# Design review of a minibinder against UPF0310 protein PH1033

Target, UPF0310 protein PH1033: MTYWICITNRENWEVIKRHNVWGVPKKHKNTLSRVKPGDKLVIYVRQEKDKEGNLLEPKIVGIYEVTSEPYVDFSRIFKPHRGGKETYPYRVKIKPIKIGEINFKPLINDLKFIKNKKRWSMHFFGKAMRELPEEDYKLIEKLLL

Starting minibinder, 71 residues: GPTEAERRRAEREFKRAVRRYDRAKEEGSPAVPERAEELRRAIRNLERVSDGGDQGEVSIDNMEEILAEIQ

The two are predicted to dock like this:
Amino acid sequence: MTYWICITNRENWEVIKRHNVWGVPKKHKNTLSRVKPGDKLVIYVRQEKDKEGNLLEPKIVGIYEVTSEPYVDFSRIFKPHRGGKETYPYRVKIKPIKIGEINFKPLINDLKFIKNKKRWSMHFFGKAMRELPEEDYKLIEKLLL
Amino acid sequence: GPTEAERRRAEREFKRAVRRYDRAKEEGSPAVPERAEELRRAIRNLERVSDGGDQGEVSIDNMEEILAEIQ
Repeated sequence: MTYWICITNRENWEVIKRHNVWGVPKKHKNTLSRVKPGDKLVIYVRQEKDKEGNLLEPKIVGIYEVTSEPYVDFSRIFKPHRGGKETYPYRVKIKPIKIGEINFKPLINDLKFIKNKKRWSMHFFGKAMRELPEEDYKLIEKLLL
Repeated sequence: GPTEAERRRAEREFKRAVRRYDRAKEEGSPAVPERAEELRRAIRNLERVSDGGDQGEVSIDNMEEILAEIQ
């Protein structure tokens, strides 16, 4: 069993909640192919700005269990970036274990996978998802409200 | 619009520029101003090609914090 942190935005977090699916683009196909039923997915929403320009802090918003083998589906349920054609077709089905909301930044100093605390966001850079050490998963699971 | 190859190159250049800047700062190098300029250019280039702000992308907003630091 593997623990994963999955990086998304607030629009696609709504898709995840509604459809119980996680998806990645082709460039992350190989990472998704390592996902197996029983794996846990921690859902991270990145820092954004709303329409009014207010800063929306990065957050942990959910923990899911994977319920399928990886599959390919080009249905347009995920929202591509403005004007894009991306469908995130490399997918797994998931079920919620815990839905909540905690700010991410206060956790940075306690997370083992973040080795560079000053440049913490570089551990996510260019990734749709990455493995978590068990200790980090357990900390997040404990704190998610 | 930007190609996937252009985007990947910009990502690699940004990562390299961050590492070089941080190393120069840690070492007290006289090259710090040059590394800061390289990093600033890499951020601008990444912003220019970043139109697919999808799952698997570093937030553009984090780059503003870096830019403020290297002013």

The site on the target combined a hydrophobic patch, M122 and F125, with the basic side chains K49, K105, K118 and R119. Binder helix 1 covered the patch with E11, F14 and K15, while its D22 paired with target R119. From a binder loop, Q55 reached target T8, W22, G23 and Y88. Binder helix 3 offered E64, E65 and E69 to the basic residues, and its N62 hydrogen-bonded to target S121.

All structures and binding effects described here were predicted by computation, and none was measured. Each mutant was made from, and compared with, the best binder design up to that point, called the baseline.

## N62→Q

N62→Q left predicted binding about the same. The longer amide gave up the hydrogen bond to target S121 and only grazed target Y44 and Q47, which suggested that the original bond contributed little.

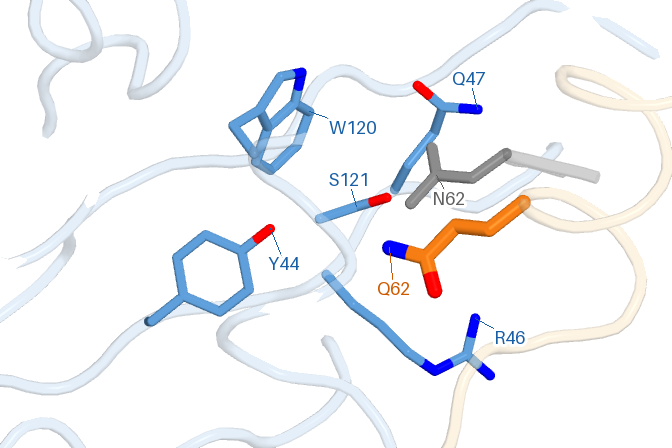
N62→Q near target Y44, Q47 and S121, with the old side chain in gray, the new one in orange and target residues in blue. These views use one predicted model apiece and draw its polar contacts as dashes; the discussion ignores those that don't recur across predictions.

## G53→L

G53→L made no appreciable difference to predicted binding. The loop glycine had brushed target R46 and H81, and leucine made similarly faint contact with target H81 and Y88. A salt bridge appeared between binder E11 and target K27, but the baseline stood.

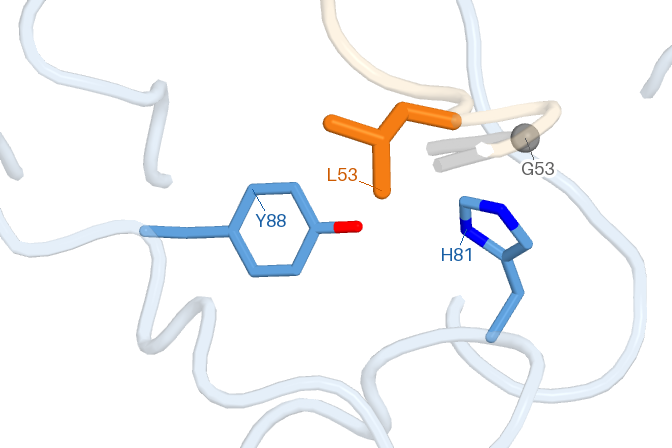
G53→L beside target H81 and Y88.

## E69→A

E69→A was predicted to diminish binding greatly. The glutamate on helix 3 had formed salt bridges with target K118 and R119, which a methyl group cannot do. The mutant could not be placed reliably on the target, so the missing charge was an inferred cause.

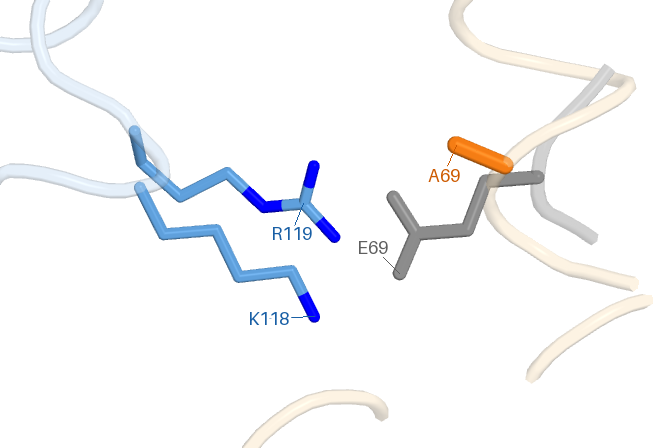
E69→A laid onto the baseline pose, with target K118 and R119.

## V58→A

With V58→A, the mutant was expected to bind about as well as the baseline. Both side chains rested against target F125 from the loop, so valine's extra bulk seemed dispensable. The change was not kept.

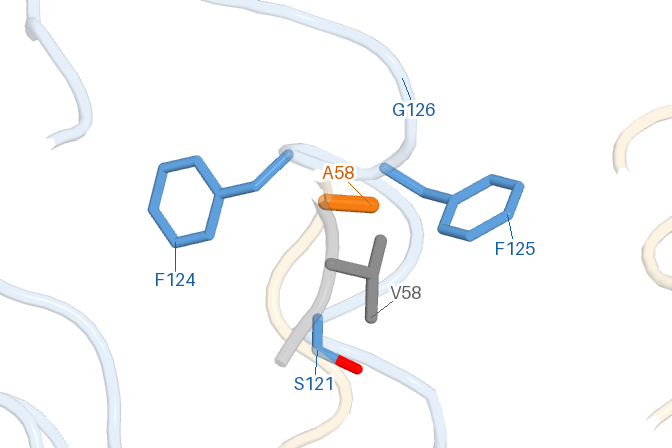
V58→A with target S121, F124, F125 and G126.

## N62→L

Predicted binding was essentially unchanged by N62→L. Leucine traded the hydrogen bond to target S121 for a glancing contact, and binder E69 lost its salt bridge to target K118. Again the bond to the serine appeared expendable, and the baseline stayed as it was.

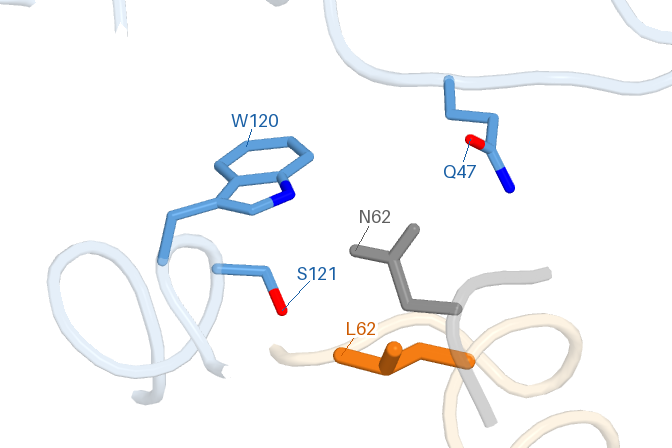
N62→L near target Q47, W120 and S121.

## N62→D

N62→D was predicted to boost binding, and this mutant became the baseline. Like asparagine, aspartate hydrogen-bonded to target S121, though it did so through its backbone. Neighboring binder D61 shifted its packing from target Q47 to E48 and K49, gaining a hydrogen bond to the K49 backbone. Since glutamine and leucine had made no difference, the benefit may have come from this rearrangement or from adding negative charge near a basic surface.

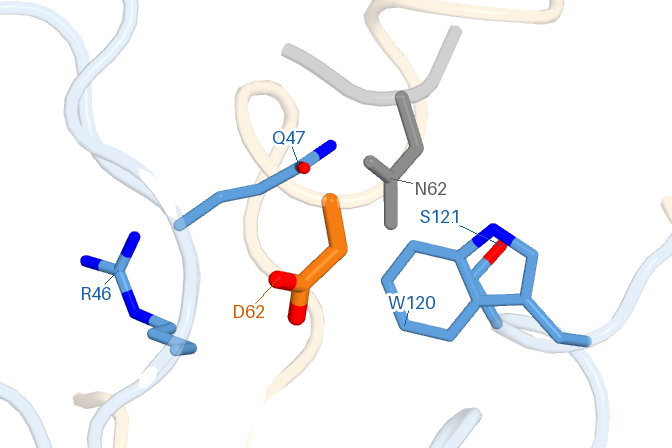
N62→D with target R46, Q47, W120 and S121.

## D62→H + E65→T

The D62→H + E65→T mutant was expected to be a weaker binder. Histidine hydrogen-bonded to target S121 and added packing against S121, M122 and F125. Threonine, however, lost the glutamate's salt bridge to target K105 and hydrogen bond to target Q47. Removing two acids plausibly outweighed the new packing, although neither change was tested alone.

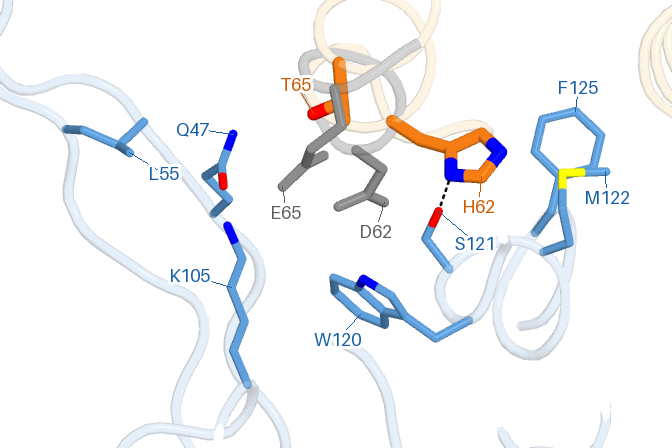
D62→H + E65→T among target Q47, K105, S121, M122 and F125.

## F14→R

Predicted binding was much weaker with F14→R. Phenylalanine had lain against target M122 and F125 from helix 1, whereas the arginine mutant yielded no trustworthy model of the complex. A charged side chain was probably a poor substitute for an aromatic ring on this nonpolar patch.

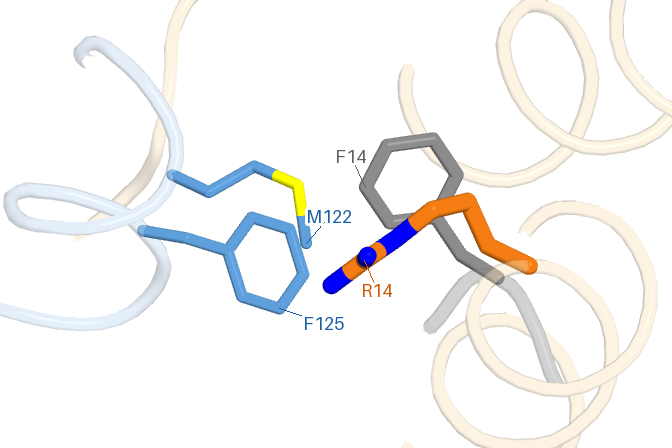
F14→R beside target M122 and F125.

## D22→E

D22→E was predicted to diminish binding sharply. Aspartate on helix 1 had formed a salt bridge with target R119, and with glutamate the binder's placement became uncertain. Because the charge was preserved, side-chain length apparently mattered, perhaps because one extra methylene mispositioned the carboxylate.

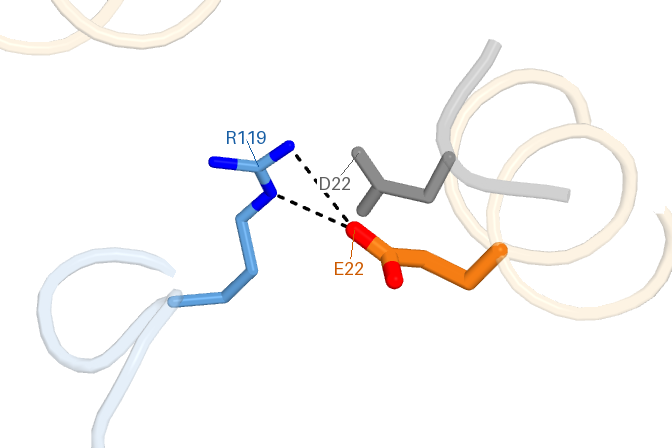
D22→E beside target R119.

## D22→Y

The D22→Y mutant was expected to be a far weaker binder. Tyrosine replaced the salt-bridge partner of target R119 with a bulky, neutral ring, and no dependable bound arrangement emerged. Aromatic rings can stack on arginine, but that did not appear to compensate here.

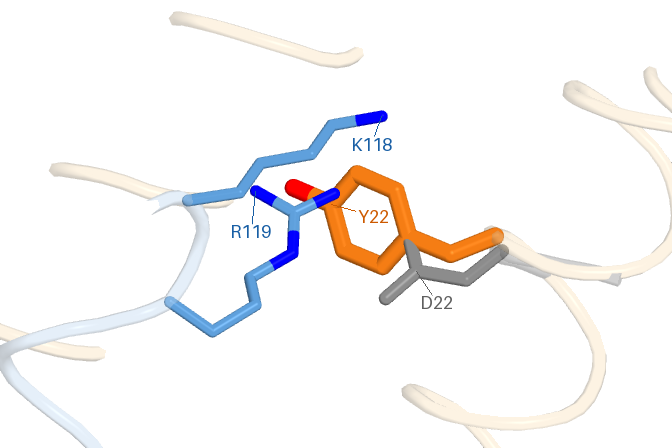
D22→Y laid onto the baseline pose, with target K118 and R119.

## Y21→N

Y21→N made predicted binding weaker. The helix 1 tyrosine had only skimmed target R119, and asparagine made no consistent contact. Elsewhere, binder S59 left target R46, while binder D61 gained packing on R46 but lost its E48 packing and K49 backbone bond. So faint a direct contact hardly explained the result; tyrosine may have supported the binder's own fold.

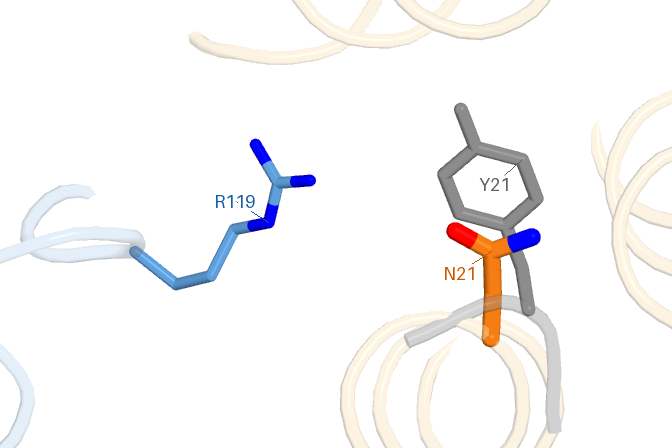
Y21→N near target R119.

## M63→L

Predicted binding was stronger with M63→L, which joined D62 in the baseline. Methionine on helix 3 had packed against target F125, while leucine made only marginal contact with target Q47. The contacts did not explain the gain. One possibility was that leucine, less flexible and well suited to helices, steadied this part of the binder.

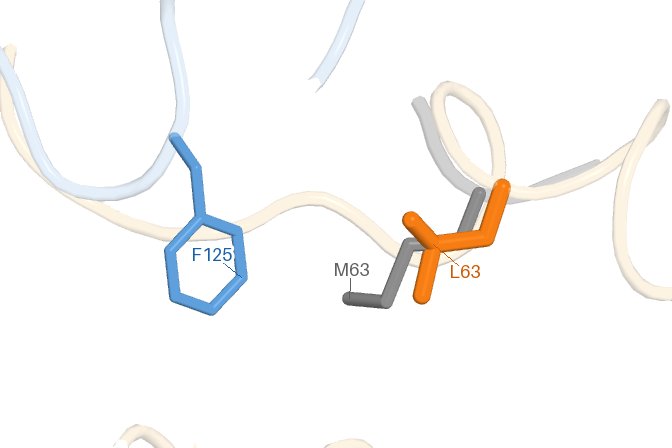
M63→L with target F125.

## L63→N

L63→N was predicted to diminish binding. Leucine's light touch on target Q47 disappeared, although binder D22 gained a salt bridge to target K118 and binder G56 a backbone hydrogen bond to target K127. Asparagine is polar and a poor helix former, so the result was consistent with a structural role for position 63.

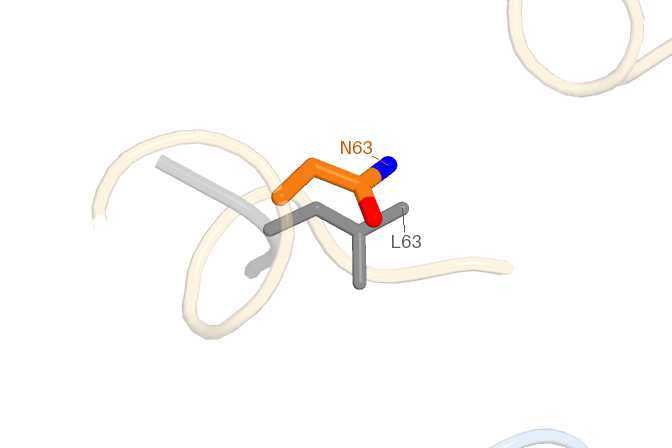
L63→N, with no target residue near enough to be drawn.

## E69→G

With E69→G, the mutant was expected to be a much weaker binder. The salt bridge to target R119 vanished, and glycine held no lasting contact. Binder D54, Q55 and D61 also lost packing on target Y88, F78 and K49, respectively. Glycine may have loosened helix 3, but helix-friendly alanine had also fared badly, pointing to the lost carboxylate as the shared cause.

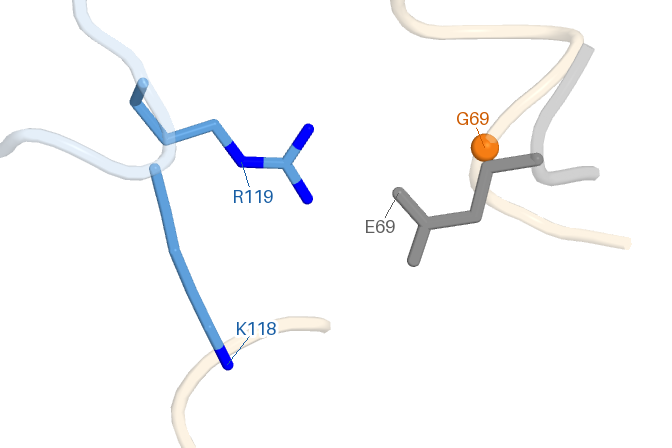
E69→G beside target K118 and R119.

## Q55→F

Predicted binding was weaker after Q55→F. The loop glutamine had nestled among target T8, W22, F78 and Y88, hydrogen-bonding to N12 and the G23 backbone. Phenylalanine instead met target F125, and the binder shifted. Binder D54 gained a salt bridge to target R46 but lost hydrogen bonds to N9 and Y88. The original niche seemed to prefer a slim, polar side chain to a large ring.

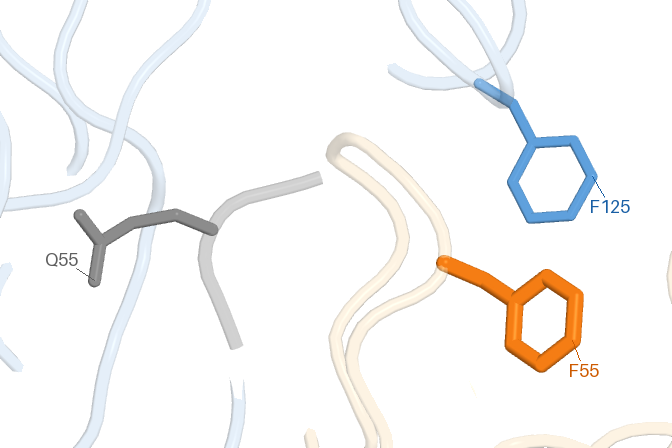
Q55→F with target F125, the old binder laid onto the new pose.

## D22→N

D22→N was predicted to diminish binding severely. Asparagine is close to aspartate in size but cannot form the salt bridge to target R119, and the complex could not be modelled with confidence. Taken with the glutamate and tyrosine mutants, this implied that position 22 needed both negative charge and short reach.

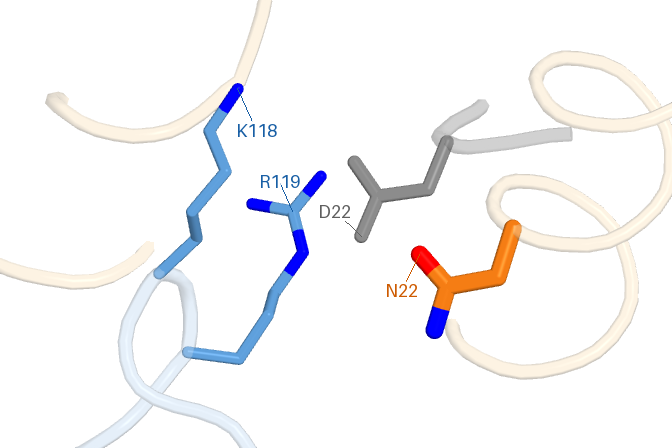
D22→N beside target K118 and R119.

## E11→M + D61→T

The E11→M + D61→T mutant was expected to be a stronger binder and became the baseline. On helix 1, methionine gave up the glutamate's salt bridge to target K27 but stayed against F125. On helix 3, threonine packed against target Q47 and E48, dropping the aspartate's hydrogen bonds to Q47 and K49. Binder K15 and V18 gained packing on target M122, while binder K15 and L46 left target F125. A better nonpolar fit may have offset the lost polar contacts, but neither change could be credited separately.

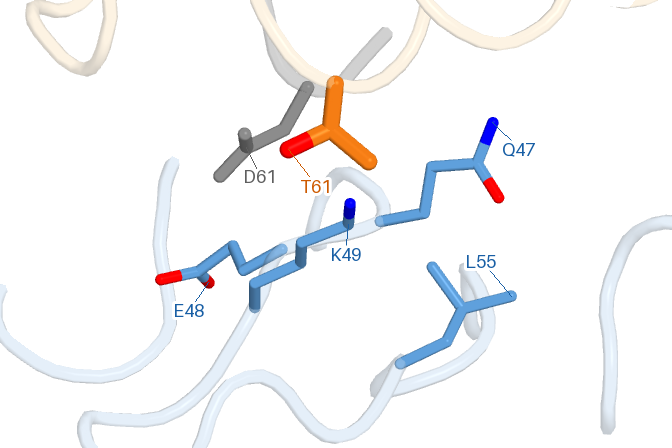
D61→T with target Q47, E48, K49 and L55.

## E11→M + D61→T + N62→D + M63→L

The best design carried these four changes. Its predicted binding was far stronger than that of the starting design, and its interface was modelled with confidence.

Final sequence: GPTEAERRRAMREFKRAVRRYDRAKEEGSPAVPERAEELRRAIRNLERVSDGGDQGEVSITDLEEILAEIQ

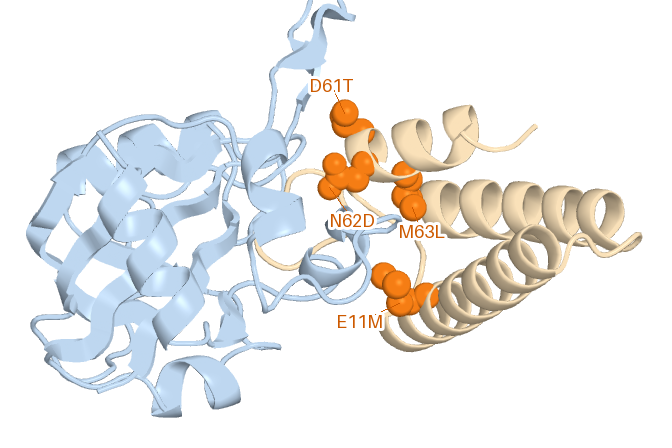
The whole final complex, with the target in pale blue, the binder in pale orange and side chains that differ from the start as orange spheres.

## What the predictions favored

The predictions favored a nonpolar face over target M122 and F125, flanked by precisely placed acids. Three binder positions stood out: an aromatic ring at F14 on the patch, a short acid at D22 facing target K118 and R119, and glutamate at 69 pairing with R119. In the binder loop, they favored the hydrogen-bonding Q55 near target T8, W22 and Y88.

Around those anchors, they preferred binder D62, L63 and Y21, along with M11 and T61 as a pair. Binder positions 53 and 58 tolerated the one substitution tried at each. The predictions argued against putting a positive charge at 14, altering the length or charge of D22, stripping the acid from 69 or from 62 and 65 together, placing a bulky ring at 55, or using asparagine at 21 or 63.